Designing a minibinder against tubulin-specific chaperone A

The target is tubulin-specific chaperone A from flowering plants (Mesangiospermae).

Target sequence: MATMRNLKIKTGTCKRIIKELHSYEKEVEREAAKTADMKEKGADSYDLKQQENVLAESRMMVPDCRKRLEAALADLKGTLGELEESEQKSGPEIDDARRTIVEGRP

Starting binder sequence: MSAEDRRRIRLYLRRLRDFKYELENALADGDSDSSADEVEEIIEELRKLLRAFAAEIARVREEERRQ

The two are predicted to dock like this:
């Protein structure tokens, strides 16, 4: 049984995961840039190996987060569809859910 | 324990830290009517994470027994 309250909660869940994904992607960018700079400057091999591990770990968070987002978006879309079938087709919760679905697309 | 096992375990540990942050944000950002519902949803996701983590640890322990 889909409700506007459930829709609002699931929209929030998706928004939190989208923020997490952006944060992990920015982390990967920073760590990749740091690794590249260390290589260019001839950093110590031990320090470079440690930094490469940091980068590898940050990269693992992105596919995990995308998988969680995909599942949350599917759940949100299902709830939205049930509300639309029961003729609840407009309102701020509906608009927010639709915007969030668009934002969460790859 | 392999290097890959350690990385997977660190991923679970990092997810646990993120759940604390999510709960803090849910209490700060939600209105009083909806924040308990949001917290409950986050707790349910945390339960799923803990079950997956326990299953991963069990898999690692079983592999070590077979070696």
């Amino acid at each position: 049984m889909a409700t506007m309250r459930n829709l609002k909660i699931k929209t929030g869940t998706c928004k939190r995961i989208i923020k997490e994904l952006h944060s992990y992607e920015k982390e990967v960018e920073r760590e990749a840039a740091k690794t590249a700079d260390m290589k260019e400057k001839g950093a110590d091999s031990y320090d470079l190996k440690q930094q490469e591990n940091v980068l590898a770990e940050s990269r693992m968070m992105v596919p995990d987060c995308r998988k969680r987002l995909e599942a949350a978006l599917a759940d949100l879309k299902g709830t939205l569809g049930e509300l639309e079938e029961s003729e609840q087709k407009s309102g701020p919760e509906i608009d927010d859910a639709r915007r969030t679905i668009v934002e969460g697309r790859p | 324990m392999s290097a890959e096992d350690r990385r997977r375990i660190r991923l679970y540990l990092r997810r646990l830290r993120d759940f604390k942050y999510e709960l803090e944000n849910a209490l700060a950002d939600g209105d009083s009517d909806s924040s308990a519902d949001e917290v409950e949803e986050i707790i349910e996701e945390l339960r799923k994470l803990l079950r997956a983590f326990a299953a991963e640890i069990a898999r690692v322990r079983e592999e070590e027994r077979r070696q």

Every structure here is computed, and every binding outcome is a prediction drawn from those structures, not a measurement.

Step 1. All told, the R14N and I42P variant is predicted to bind the target more weakly than the starting design. Binder R14, in helix 1, forms a salt bridge with target E27 and lies against target M61, while binder I42, in helix 2, rests on target R16. The variant has no reliable placement on the target. Asparagine lacks arginine's charge and reach, and proline tends to break a helix, so either substitution could be responsible.

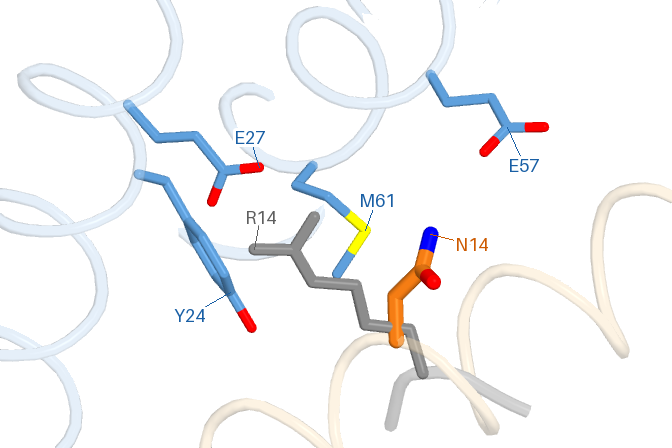
R14N near target Y24, E27, E57 and M61, with the old side chain in gray, the new one in orange and target residues in blue. Only one of the repeated predictions is pictured each time, with dashes for its possible hydrogen bonds; a bond that most other predictions lack is treated as absent in the text.

Step 2. In models of the complex, the R15E and E22G variant binds less favorably than the working design, still the starting sequence. Both substitutions remove a like-charge pairing from helix 1: binder R15 lies against target R68, and binder E22 is near target E20. Yet the variant finds no dependable pose. Glutamate at 15 may be repelled by nearby target D64, and glycine may loosen the helix.

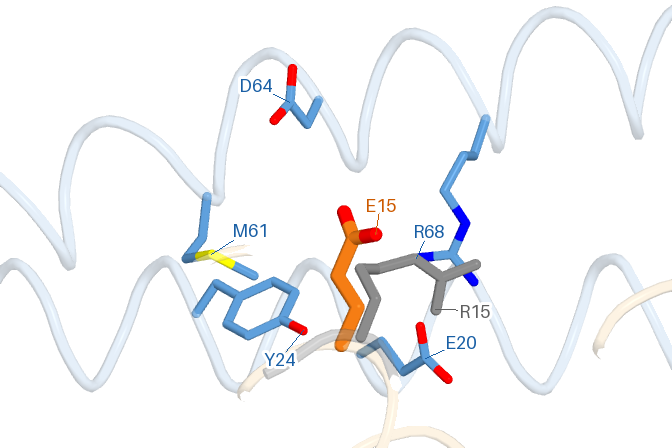
R15E with target E20, Y24, M61, D64 and R68.

Step 3. With L11R, the binder is expected to bind less tightly. Binder L11 sits in helix 1 against target M60, M61 and D64, and with arginine there the complex can no longer be modelled with confidence. Although D64 offers an opposite charge, the methionines make this patch largely nonpolar, and covering them with a charged group is probably costly.

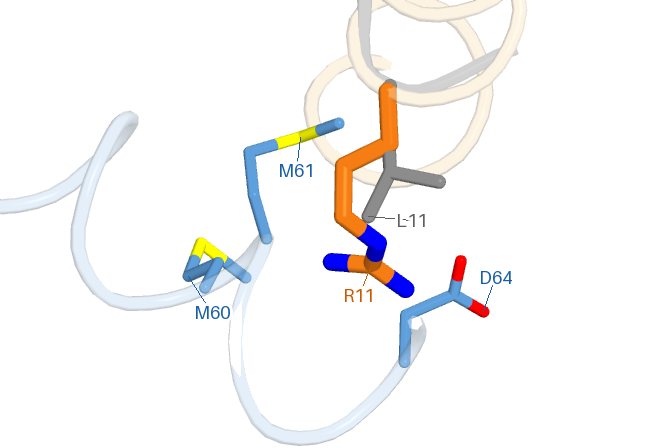
L11R with target M60, M61 and D64.

Step 4. L50I on the binder leaves predicted binding about level with the working design. Neither leucine nor isoleucine at this helix 2 position keeps up a contact with the target, so an exchange between such similar side chains has little to act on. The working design retains L50.

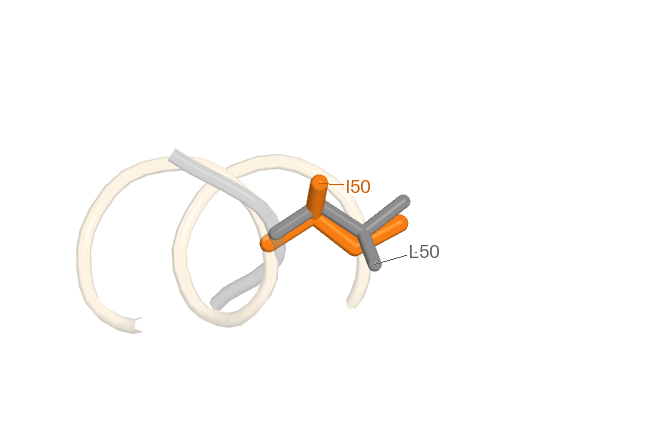
L50I, with no target residue close enough to draw.

Step 5. In the L11M variant, the predicted interaction with the target is strengthened. Binder M11 meets the same target residues as leucine does, M60, M61 and D64, so the gain does not come from a new partner. Methionine stays nonpolar but is unbranched and more flexible, which may let it fit more closely between the target's methionines. L11M enters the working design.

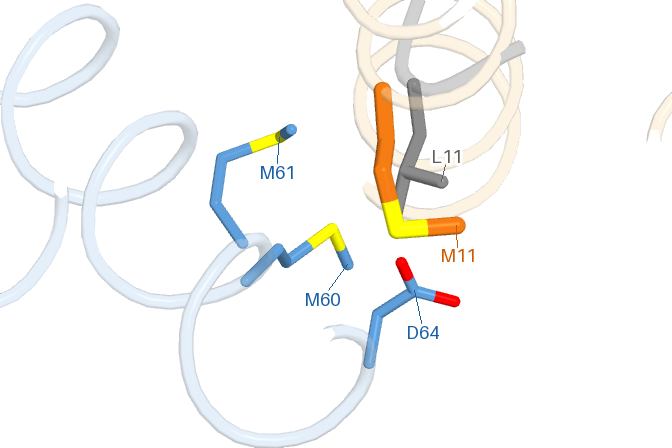
L11M with target M60, M61 and D64.

Step 6. Taken together, R8I, D18V, E22D and L23A are predicted to make binding stronger. Binder I8 rests on target M60 as R8 does, but without a charge. Binder V18 gives up the aspartate's hydrogen bond to target Y24 and leans on target E20. Binder D22 touches target R16, whereas E22 sits close to the like charge of E20. Binder position 23 stays off the interface, and binder R14 loses a contact with target Y24. Less acid around E20 and a more nonpolar partner for M60 are plausible benefits, though they cannot be separated. All four substitutions are carried forward.

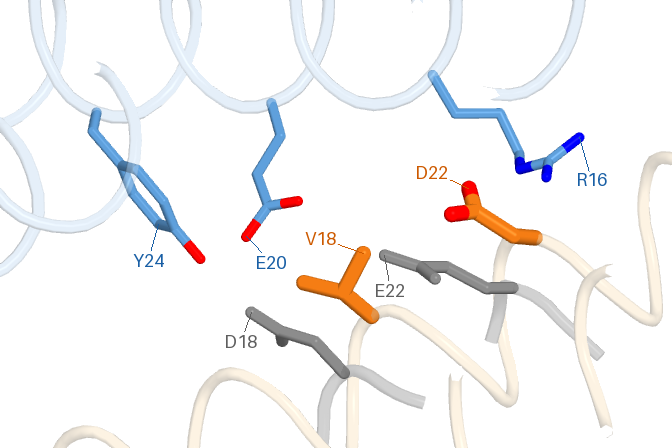
E22D and D18V with target R16, E20 and Y24.

Step 7. Modelled with the target, the Y21W variant binds less favorably than the working design. Binder Y21, in helix 1, only grazes target K19, and tryptophan makes no lasting contact at all. The larger ring, which lacks tyrosine's hydroxyl, may suit this edge of the interface poorly, but so faint a contact explains little.

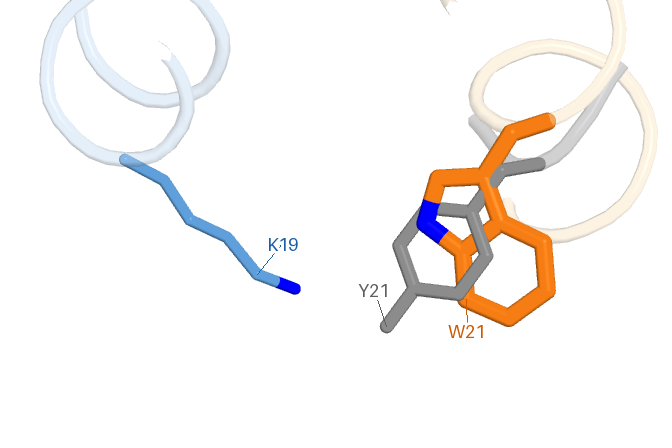
Y21W with target K19.

Step 8. With E4D, R15E, E38A and I42W, predicted binding is far weaker. In the working design, binder E4 just brushes target M60, and binder R15 forms a salt bridge with target D64 while lying against target R68. Binder E38 pairs with target R16, which binder I42 also touches. The variant has no trustworthy pose. It removes the charge partners of both D64 and R16 and adds bulk beside R16, so several causes are possible.

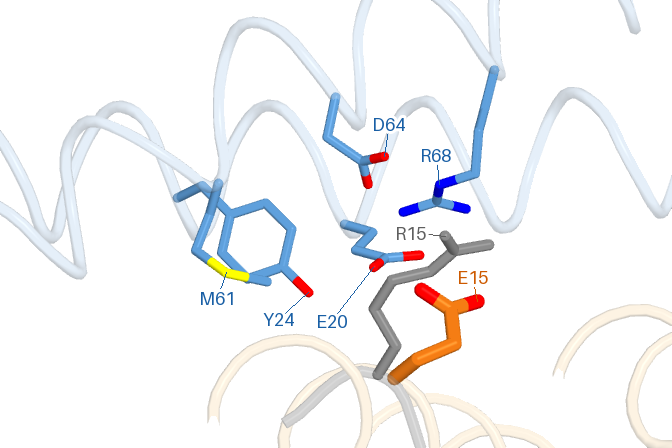
R15E with target E20, Y24, M61, D64 and R68, the variant laid onto the earlier design's pose.

Step 9. E4L and I42S on the binder bring predicted binding down. Binder L4 loses the glutamate's faint touch on target M60, and the small, polar S42 hardly reaches target R16, where isoleucine sits snugly. Helix 1 contacts also rearrange. Binder R14 gains a salt bridge to target E57, and binder R15 gains one to target E20 along with a contact on target M61. Meanwhile binder R7 lets go of target N53 and A56, and binder I8 leaves target M60. The new salt bridges apparently do not repay the lost packing.

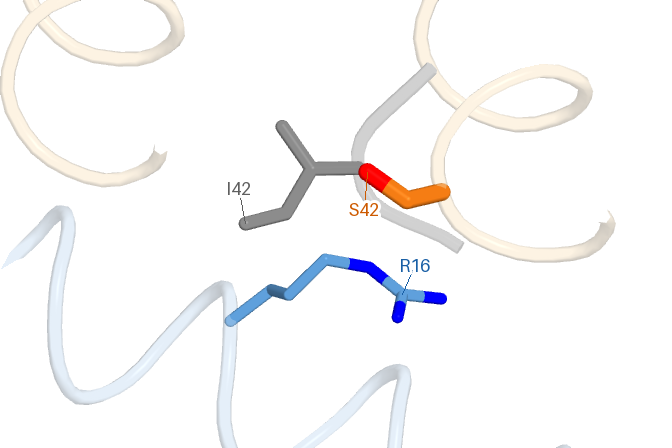
I42S with target R16, the old binder laid onto the new pose.

Step 10. In the E41R variant, the modelled interaction is greatly weakened. Binder position 41, in helix 2, lies against target I9 with either side chain. Arginine, however, brings a positive charge close to target R16, and neighboring binder I42 loses its contact with that residue. Repulsion that disturbs the packing around R16 is the likely cause.

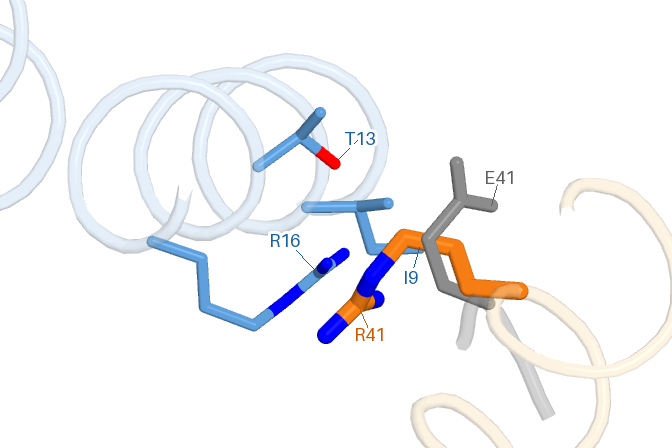
E41R with target I9, T13 and R16.

Step 11. Overall, the R7L, V18N and E64M variant is predicted to bind more weakly. Binder L7 keeps the arginine's contacts with target A56 and M60 and adds target E57, but cannot make its hydrogen bond to target N53. Binder N18 trades valine's contact with target E20 for a hydrogen bond to target Y24, the bond that D18 makes in the starting design. Binder position 64 is away from the interface before and after. The changes at 7 and 18 are the likelier causes, but neither is tested alone.

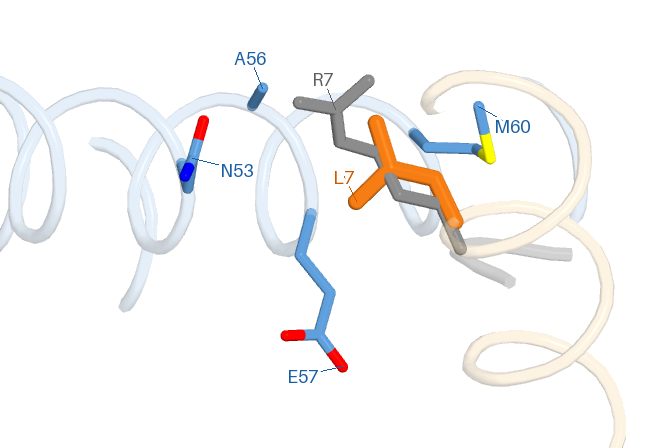
R7L with target N53, A56, E57 and M60.

Step 12. In the computed complex, the I8T and R10Y variant binds less favorably than the working design. Binder I8 lies against target M60, which the smaller, more polar threonine only skims. Binder R10 runs alongside target E57 and forms a salt bridge with it, whereas uncharged tyrosine scarcely meets it. Both substitutions thin the helix 1 interface, and either could account for the drop.

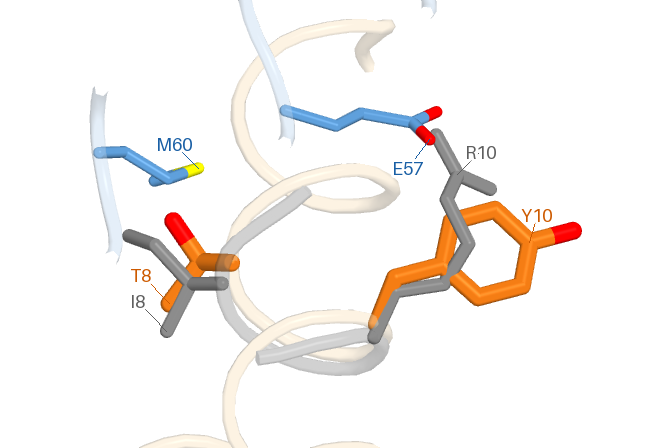
R10Y and I8T with target E57 and M60.

Step 13. With E41Q, the binder is expected to bind more tightly. Binder Q41 rests on target I9 just as the glutamate does, so the contacts alone do not explain the gain. Glutamine keeps the length and polarity of glutamate without a charge. That may make it easier to place against a nonpolar residue, while avoiding the repulsion inferred for arginine. E41Q joins the working design.

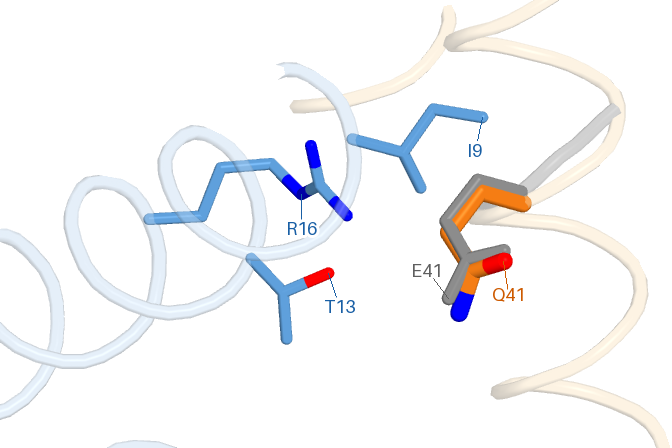
E41Q with target I9, T13 and R16.

Step 14. Q41L on the binder sends predicted binding sharply down. Leucine still touches target I9, but contacts shift around it. Binder D37 and E40 gain salt bridges to target K8 and R5, respectively. Binder Y21 loses a hydrogen bond to target K19, and binder D22 and E38 both lose hold of target R16. A branched, nonpolar side chain may seat helix 2 differently at the expense of R16, so being uncharged does not seem to be enough at position 41.

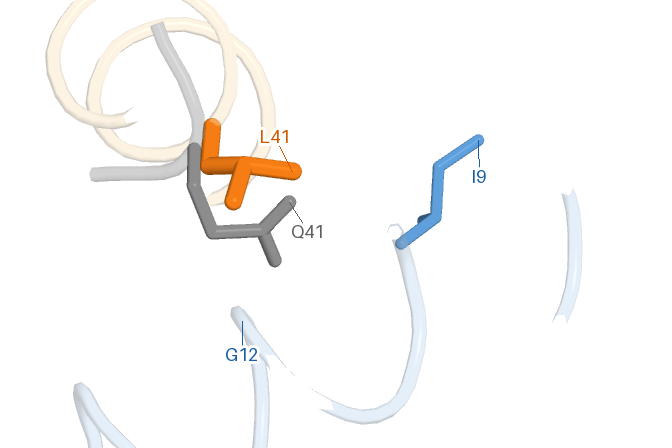
Q41L with target I9 and G12, the old binder laid onto the new pose.

Step 15. In the E38Y and E45R variant, the predicted interaction is much weaker. In the working design, binder E38 and E45 both form salt bridges from helix 2 to target R16, and E45 also hydrogen-bonds to target T13. The variant adopts a different pose, with binder Y38 touching and hydrogen-bonding to target E20, and binder R45 against target M61. Losing these acidic partners of R16 probably removes what holds helix 2 in place.

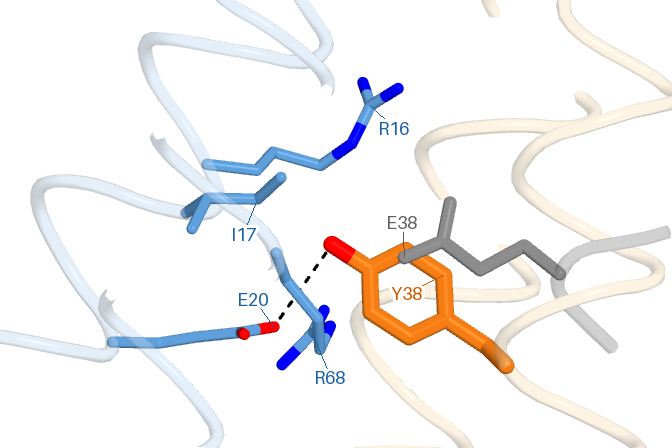
E38Y with target R16, I17, E20 and R68, the old binder laid onto the new pose.

Step 16. All told, M11K, R15Y and D37P are predicted to weaken binding severely. They replace binder M11, which lies on target M61 and D64, binder R15, which pairs with target D64, and binder D37, which pairs with target R5. No convincing pose remains. Lysine at 11 recalls the charged arginine of step 3, but the lost salt bridges and a proline in helix 2 could matter as much.

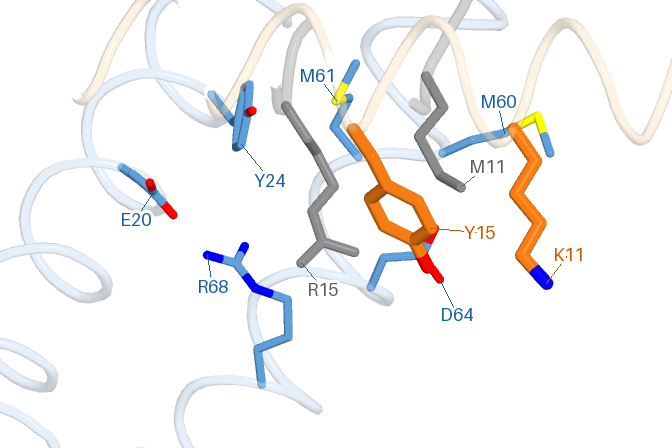
R15Y and M11K with target E20, Y24, M60, M61, D64 and R68.

Step 17. In models of the complex, the A3L and A52E variant binds more favorably than the working design. Binder L3, near the start of helix 1, lightly touches target N53, with which alanine has no regular contact. Binder position 52, in helix 2, stays clear of the target. Elsewhere, binder D22 gains a salt bridge to target R16. These modest changes may help, but they do not single out either substitution. Both are kept.

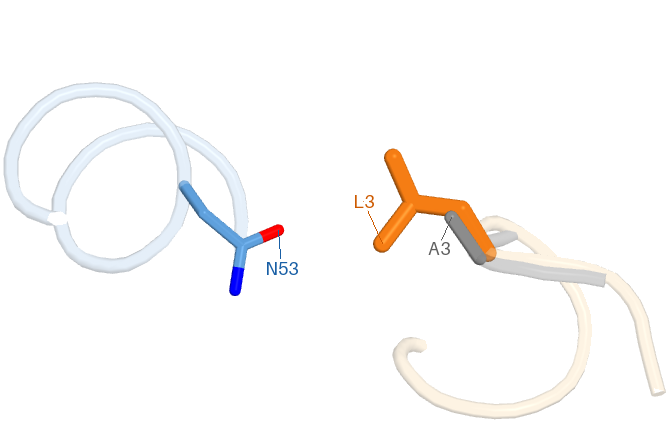
A3L with target N53.

Step 18. With F19E, S32G and A36L, the modelled binder appears to hold the target more tightly. These positions lie in helix 1, the loop and helix 2, respectively, and none has a persistent target contact before or after. Binder I8 and M11 regain contact with target M60. In exchange, binder Y21 leaves target K19, and binder D22 loses its salt bridge to target R16 and sits near the like charge of target E20. The benefit is presumably indirect, perhaps through how the helices settle on the target. All three substitutions are carried forward.

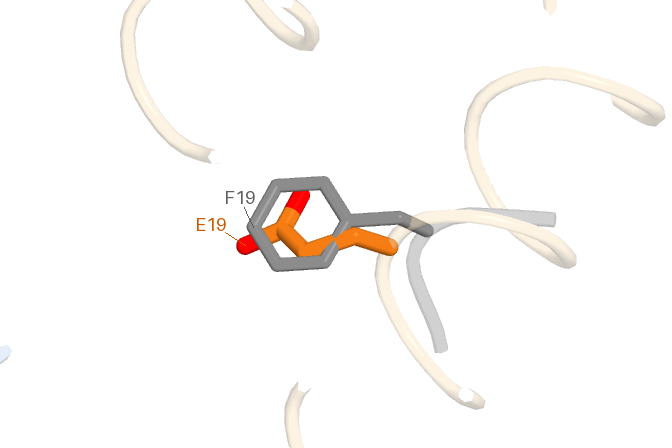
F19E, with no target residue close enough to draw.

Step 19. E45R on the binder lowers predicted binding steeply. Binder E45 hydrogen-bonds to target T13 and forms a salt bridge with target R16. Arginine loses both and sets a positive charge beside R16, and binder D37 slips off target I9. Binder D22 moves away from target E20 and recovers its salt bridge to R16, evidently without making up the loss. Made alone here, this charge reversal could also account for much of the drop in step 15.

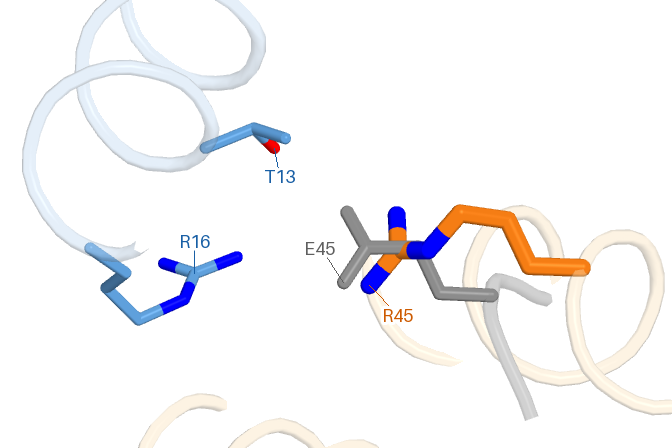
E45R with target T13 and R16.

The best design overall is the one from step 18, carrying A3L, R8I, L11M, D18V, F19E, E22D, L23A, S32G, A36L, E41Q and A52E. Its interface is modelled with confidence, and it is predicted to bind far more strongly than the starting design.

Final binder sequence: MSLEDRRIIRMYLRRLRVEKYDAENALADGDGDSSLDEVEQIIEELRKLLREFAAEIARVREEERRQ

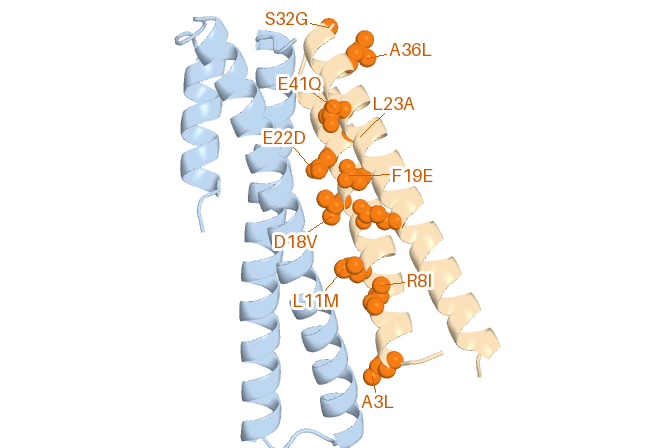
The whole final complex, with the target in pale blue, the binder in pale orange and side chains that differ from the start as orange spheres.

Along binder helix 1, the predictions favor a nonpolar center bordered by arginines. Methionine at 11 covers target M60, M61 and D64 and is preferred to leucine, while isoleucine at 8 adds packing on M60. Around them, binder R7 hydrogen-bonds to target N53, and binder R10, R14 and R15 pair with target E57, E27 and D64, respectively. Valine at 18 gives target E20 an uncharged neighbor. The support for these arginines and for positions 8 and 18 comes from combined substitutions, so it is less certain than the support for M11.

Along helix 2, the predictions favor acidic partners for the target's arginines. Binder E38 and E45 pair with target R16, with E45 also bonding to target T13, and binder D37 pairs with target R5. Binder I42 supplies nonpolar packing against R16. At 41, beside target I9, neutral and polar glutamine does best of the residues tried.

The predictions argue against a positive charge at binder positions 11, 41 and 45, leucine at 41 and tryptophan at 21. Variants that put proline in helix 2 or remove the arginines of helix 1 also fare poorly, though always with other changes present. Like charges are not always worth removing, since the best design keeps binder R15 near target R68 and binder D22 near target E20. A new salt bridge is likewise no assurance of better predicted binding when it comes at the cost of contacts around target M60 or R16.